Biochemist: The target is a CHAD domain-containing protein from Sulfolobaceae: MDICGSRDRRRDKLAYDTIKKFKRLKICFLPRKIYGSRLLLFTRIYSLYKLIPQLDDFHEIRKRVRIIRNLAEALGYSSQEIKIISKKMGDVRDNILKMECNGLTPPEINVNIYKEEALKAITRIIKSQDEFHYRFINLE

The starting minibinder is: MSDYQDYNLQKLTEYLEEFLSDSDDVDDGEDGELIKKLKQFAKDMKKLIRKLANGEKMSPEEIQAEASRIADKALN

Structure prediction before any mutation:
């Protein structure tokens, strides 16, 4: 099995196919009442955040952290803490893949250290969102 | 039209999450040309999502045209 070569080519194909799907995105044309758009993204971040404590798998935690980082960036929030932990977890994943490609057994991961650091970073983002929620409510 | 902004924002957000899941192994590695294009695609998608989240008025046609431009840029 060509794990390293096949995985790299598969990754490229999947990403490329996803971009092609984006070109065909269907957008609804019918009007409806206005709702808080930033709340939609924040609610999704909360949903993912609540799942992380329940996860024990390093890869599943890393995926959620990566998504949360990108959604927070879409909200316009800059957080060095989440960027640092997201990169740390990415580096761990990359090392695991590299070791496996060389026929080596990757070191055991202390998942709780990464989970705790990620949760702290995400909690800080959520606390700054509370000011945004408060401002939205008071605009009535 | 503003009501459809929340729906369109949800669809773009779901698509970004799908793209991130599909490109999971592209993160943080050595930046080849494809990886640079994928990172730029995610950056451009986040900008479009941010515009909608901040209340910028875009018609469905404008959103679809912008999504096409972002995708075409990444596919070249």
């Amino acid at each position: 099995m060509d794990i390293c070569g096949s995985r790299d080519r598969r990754r490229d194909k999947l990403a490329y196919d996803t971009i092609k799907k984006f070109k065909r995105l269907k957008i609804c044309f019918l009007p409806r009442k206005i709702y808080g758009s930033r709340l939609l993204l924040f609610t999704r971040i909360y949903s993912l955040y609540k799942l992380i404590p329940q996860l024990d798998d390093f890869h599943e935690i890393r995926k959620r952290v990566r998504i949360i980082r990108n959604l927070a960036e879409a909200l316009g929030y800059s957080s060095q803490e989440i960027k640092i932990i997201s990169k740390k977890m990415g580096d761990v994943r990359d090392n695991i893949l590299k070791m496996e490609c060389n026929g080596l057994t990757p070191p055991e991961i202390n998942v709780n250290i990464y989970k705790e650091e990620a949760l702290k970073a995400i909690t800080r983002i959520i606390k700054s969102q509370d000011e945004f929620h408060y401002r939205f409510i008071n605009l009535e | 039209m503003s009501d459809y902004q929340d729906y369109n924002l949800q669809k773009l957000t779901e698509y970004l999450e799908e793209f991130l899941s599909d490109s999971d192994d592209v993160d943080d590695g050595e930046d080849g040309e494809l990886i640079k294009k994928l990172k730029q695609f995610a950056k451009d998608m986040k900008k479009l999502i941010r515009k909608l989240a901040n209340g910028e008025k875009m018609s469905p046609e404008e959103i679809q045209a912008e999504a096409s431009r972002i995708a075409d840029k990444a596919l070249n």

Structural biologist: All the structures and binding effects we discuss are computed predictions, not measurements.

Biochemist: What happens with glutamine in place of the binder's Phe41?

Structural biologist: Predicted affinity falls sharply. Phe41, in helix 2, rests against the target's Ile19 and Phe22, and the variant has no reliable bound arrangement. A polar amide is probably a poor substitute for a ring on that hydrophobic patch.

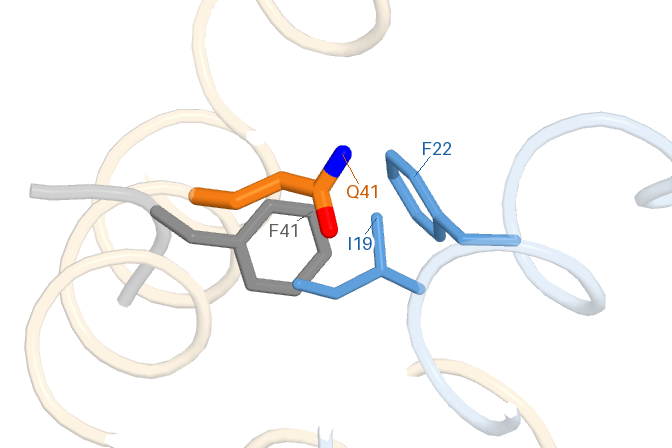
Glutamine in place of Phe41, overlaid on the earlier pose near target Ile19 and Phe22, with the old side chain gray, the new one orange and target residues blue. Dashes in these pictures mark polar contacts in a single prediction; the text follows the consensus of the predictions, so the two can differ.

Biochemist: And leucine in place of Phe19, in helix 1?

Structural biologist: That is a poorer predicted binder. Phenylalanine touches the target's Thr18 and Ile19, whereas leucine keeps only Thr18. Leucine is still hydrophobic, but seems too small to span both.

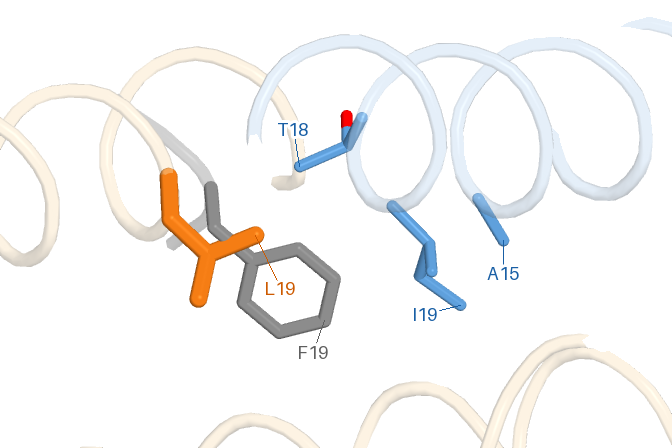
Leucine in place of Phe19, with target Ala15, Thr18 and Ile19.

Biochemist: What about arginine in place of Asp22, with tyrosine in place of Ile35?

Structural biologist: The pair is predicted to be tolerated, without gain, so the starting design remains the running best. Asp22, in helix 1, touches the target's Leu14 and hydrogen-bonds to its Thr18; arginine simply leans on that threonine. In helix 2, Ile35 only grazes the target's Arg11, and tyrosine finds no lasting partner.

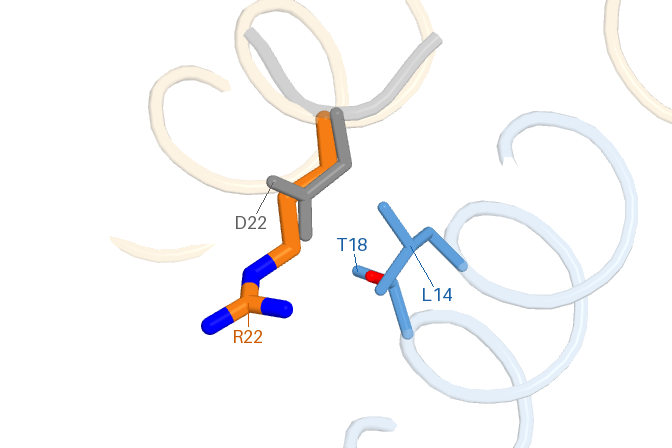
Arginine in place of Asp22, with target Leu14 and Thr18.

Biochemist: Arginine in place of Tyr15, and phenylalanine in place of Lys46?

Structural biologist: Together they are predicted to be very damaging. Tyr15 lies against the target's Lys21 and Phe22, while Lys46 hydrogen-bonds to its Asn70 and forms a salt bridge with its Glu73. The variant cannot be placed with confidence. Arginine would bring positive charge near a lysine, and phenylalanine cannot make those polar bonds, so either could be responsible.

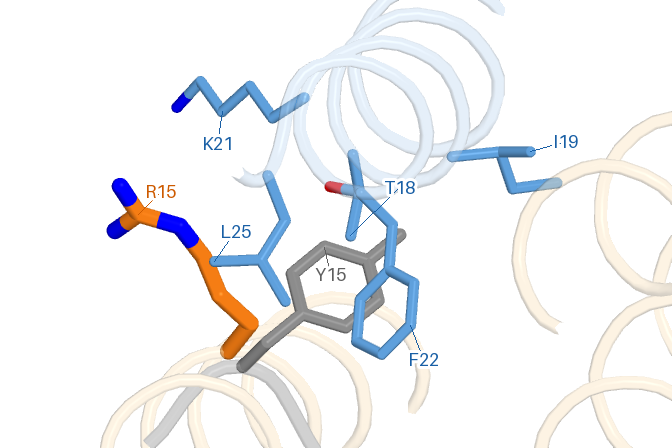
Arginine in place of Tyr15, with target Thr18, Lys21 and Phe22.

Biochemist: How about leucine in place of both Arg50 and Ala74 on the binder?

Structural biologist: Computed binding goes down steeply. Arg50, in helix 2, meets the target's Ala74 and Gly76, and the binder's own Ala74, in helix 3, sits against the target's Ile19. No convincing complex emerges. Leucine may crowd the alanine's site, but the two effects cannot be separated.

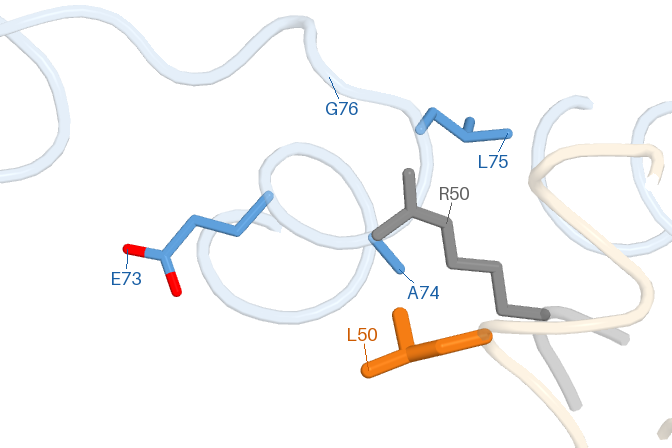
Leucine in place of Arg50, with target Glu73, Ala74, Leu75 and Gly76.

Biochemist: And isoleucine in place of Ala67, in helix 3?

Structural biologist: Predicted affinity rises, and this variant becomes the running best. Alanine reaches only the target's Phe22, while isoleucine also meets its Lys23. The larger hydrophobic side chain probably fills space there, outweighing a few contacts lost from binder helix 1.

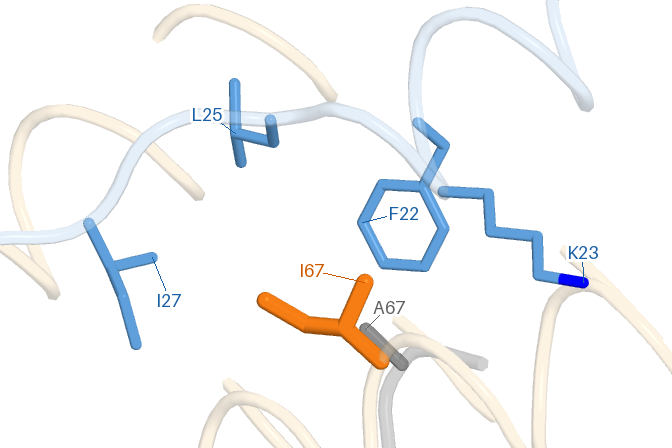
Isoleucine in place of Ala67, with target Phe22, Lys23, Leu25 and Ile27.

Biochemist: On that design, what does phenylalanine in place of Leu20 do?

Structural biologist: It is predicted to be very harmful. Leu20, in helix 1, nestles against the target's Arg66, Ile67 and Asn70. Phenylalanine preserves the backbone hydrogen bond to that arginine but loses the isoleucine, suggesting that a flat ring fits less well than a branched chain.

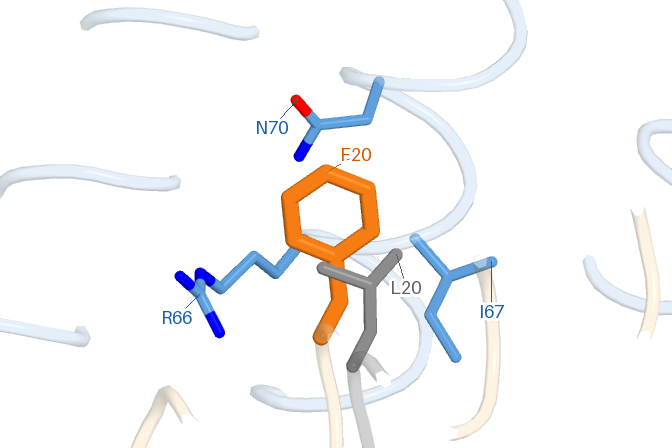
Phenylalanine in place of Leu20, with target Arg66, Ile67 and Asn70.

Biochemist: Glutamate in place of both Asp27 and Phe41?

Structural biologist: This is a far poorer predicted binder, with no dependable pose. In the running best, loop residue Asp27 pairs with the target's Arg66 and Arg69 and hydrogen-bonds to its Asn70. A longer acid might disturb that network. Charge at position 41, facing the target's Ile19 and Phe22, is also a likely cause given the glutamine result, though neither change is isolated here.

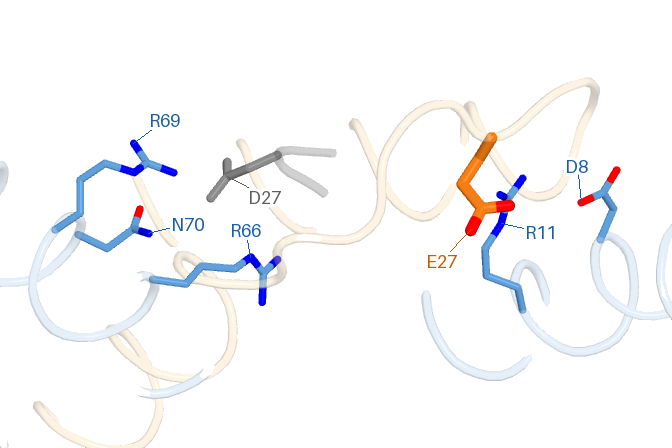
Glutamate in place of Asp27, overlaid on the earlier pose near target Arg66, Arg69 and Asn70.

Biochemist: What about aspartate in place of Glu17, in helix 1?

Structural biologist: Predicted affinity falls a long way. Glu17 forms a salt bridge with the target's Arg44 and lies along its Ile67. With aspartate, the binder's placement becomes uncertain. The charge is the same, so the shorter reach is probably the trouble.

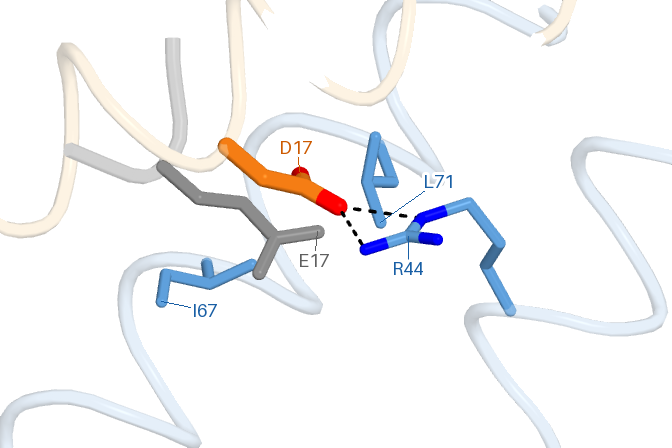
Aspartate in place of Glu17, with target Arg44, Ile67 and Leu71.

Biochemist: Glutamate in place of Asp6, with methionine in place of Leu52?

Structural biologist: Computed binding goes down. In the running best, Asp6 and the backbone of Leu52 both hydrogen-bond to the backbone of the target's Gly36. Glutamate shifts to the target's Ile34 and Ser37, hydrogen-bonding to the serine, which methionine only brushes. Losing the hold on the glycine may explain the decline.

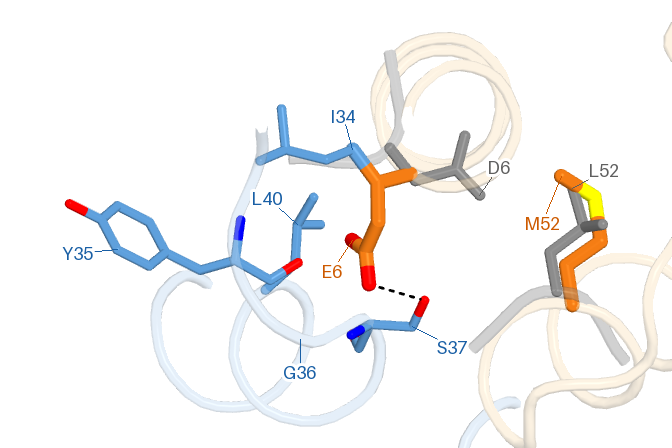
Glutamate in place of Asp6 and methionine in place of Leu52, with target Ile34, Gly36 and Ser37.

Biochemist: And leucine in place of Glu17?

Structural biologist: The change is predicted to be severely damaging. Leucine still touches the target's Arg44 and Ile67 and adds its Leu71, but cannot form the salt bridge. Taken with aspartate, this suggests that the position needs both negative charge and length.

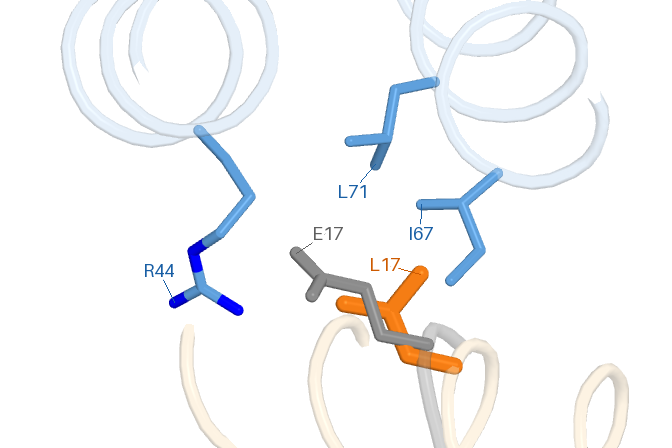
Leucine in place of Glu17, with target Arg44, Ile67 and Leu71.

Biochemist: Tyrosine in place of both Leu12 and Asp24?

Structural biologist: Predicted affinity falls heavily, and no trustworthy pose remains. Leu12, in helix 1, contacts the target's Phe22 and Leu25, while loop residue Asp24 forms salt bridges with its Arg62 and Arg93. Tyrosine could overfill the first site and removes the charge at the second; either might matter.

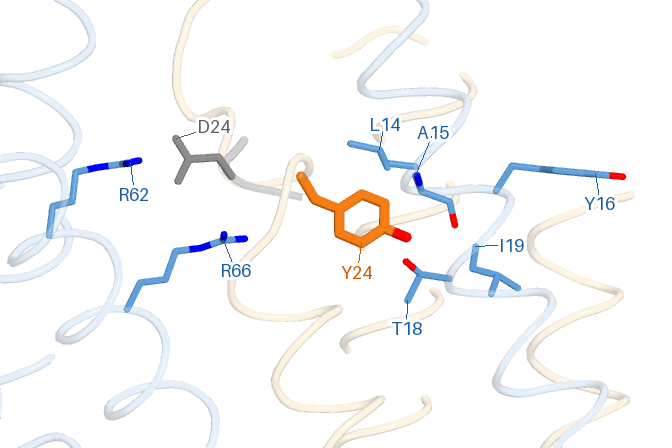
Tyrosine in place of Asp24, with target residues including Ala15, Arg62 and Arg66.

Biochemist: What does alanine in place of Pro60 do?

Structural biologist: It is predicted to be harmless but no improvement, so it is not carried forward. Either residue at this helix 3 position touches the target's Phe29, which apparently does not require the proline ring.

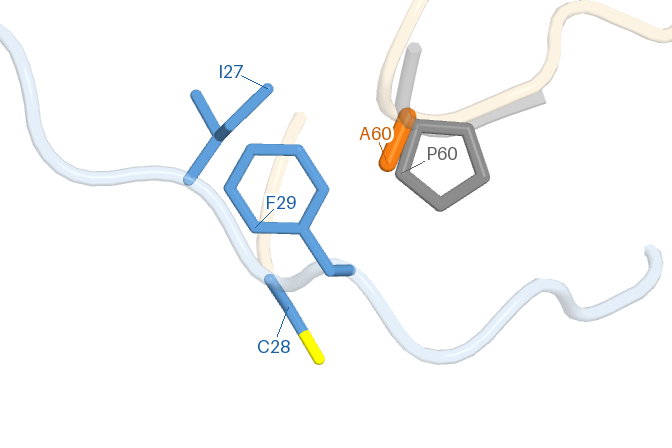
Alanine in place of Pro60, with target Ile27, Cys28 and Phe29.

Biochemist: Valine in place of Gln10, and threonine in place of Ser23?

Structural biologist: The pair is predicted to be advantageous, and both join the running best. Gln10, in helix 1, touches the target's Leu40; valine adds its Ile34 and Leu41, plausibly suiting that hydrophobic surface better. In the loop, threonine keeps serine's backbone hydrogen bond to the target's Arg66 and gains contact with its Ala15, perhaps through the extra methyl group. Neither change can take sole credit.

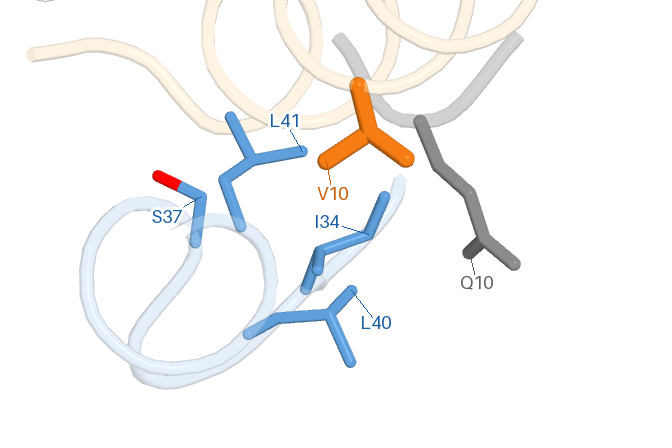
Valine in place of Gln10, with target Ile34, Ser37, Leu40 and Leu41.

Biochemist: With those included, how does phenylalanine in place of Leu20 fare?

Structural biologist: Computed binding again goes down sharply. The backbone hydrogen bond survives and the ring lies against the target's Arg66 and Asn70, but leucine's contact with target Ile67 disappears once more. That strengthens the case for a shape mismatch.

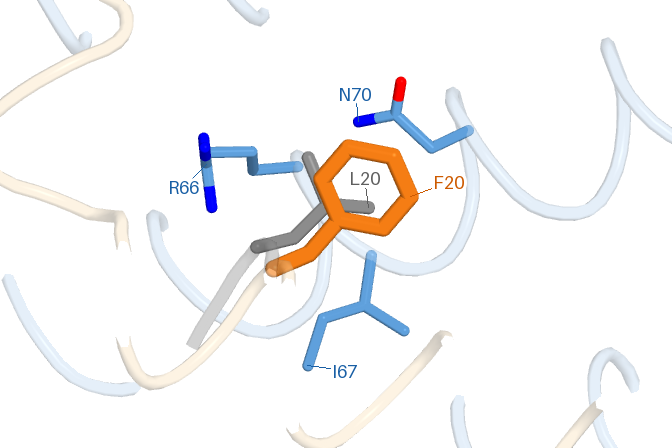
Phenylalanine in place of Leu20, with target Arg66, Ile67 and Asn70.

Biochemist: Methionine in place of Asp22, with tyrosine in place of Thr23?

Structural biologist: That variant is a poorer predicted binder. Methionine keeps aspartate's contact with the target's Leu14 and adds its Thr18. Tyrosine, however, loses threonine's contact with target Ala15 and the backbone hydrogen bond to target Arg66. The ring may be too bulky for this loop, although methionine could also contribute.

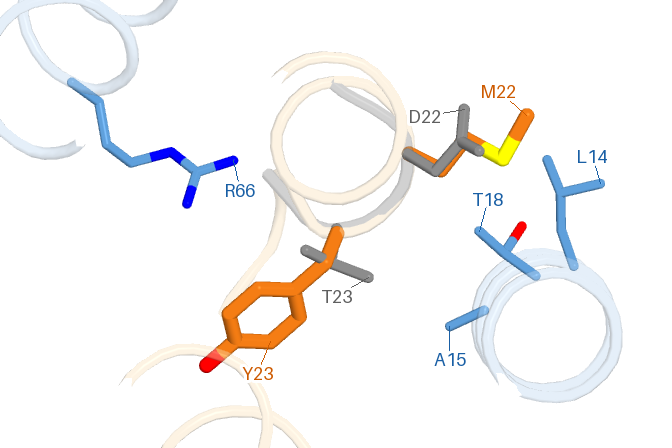
Methionine in place of Asp22 and tyrosine in place of Thr23, with target Leu14, Ala15, Thr18 and Arg66.

Biochemist: Which design is best overall?

Structural biologist: The one with valine in place of Gln10, threonine in place of Ser23 and isoleucine in place of Ala67. It is a far better predicted binder than the start, with a confidently modelled interface: MSDYQDYNLVKLTEYLEEFLSDTDDVDDGEDGELIKKLKQFAKDMKKLIRKLANGEKMSPEEIQAEISRIADKALN

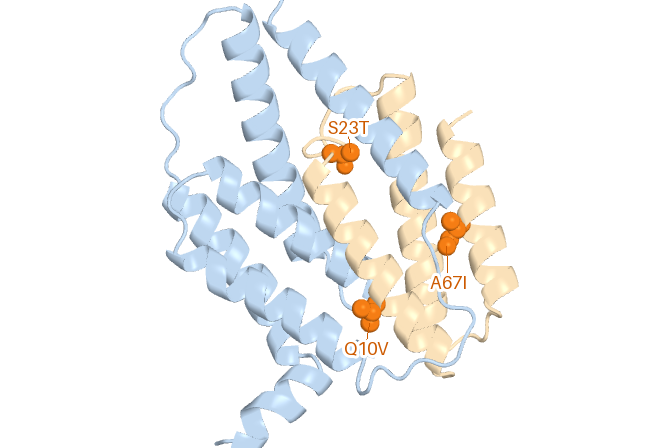
The whole final complex, with the target pale blue, the binder pale orange and side chains that differ from the start as orange spheres.

Biochemist: So what does this target want from a binder?

Structural biologist: The predictions favor hydrophobic cover around the target's Ile19 and Phe22, with phenylalanine at binder position 41 and isoleucine at 67, plus phenylalanine at 19 beside target Thr18. Against the target's Ile67, they favor leucine at binder position 20 and glutamate at 17, long enough to pair with target Arg44. Valine at 10 and threonine at 23 are favored together, one on a hydrophobic patch and the other in an acidic loop facing target arginines.

They argue against polar residues at binder position 41, phenylalanine at 20, and shortening or neutralizing Glu17. Binder Asp6, Leu12, Tyr15, Asp24, Asp27, Lys46, Arg50, Leu52 and Ala74 also look worth keeping, and bulk at 23 worth avoiding, though that evidence comes only from paired changes.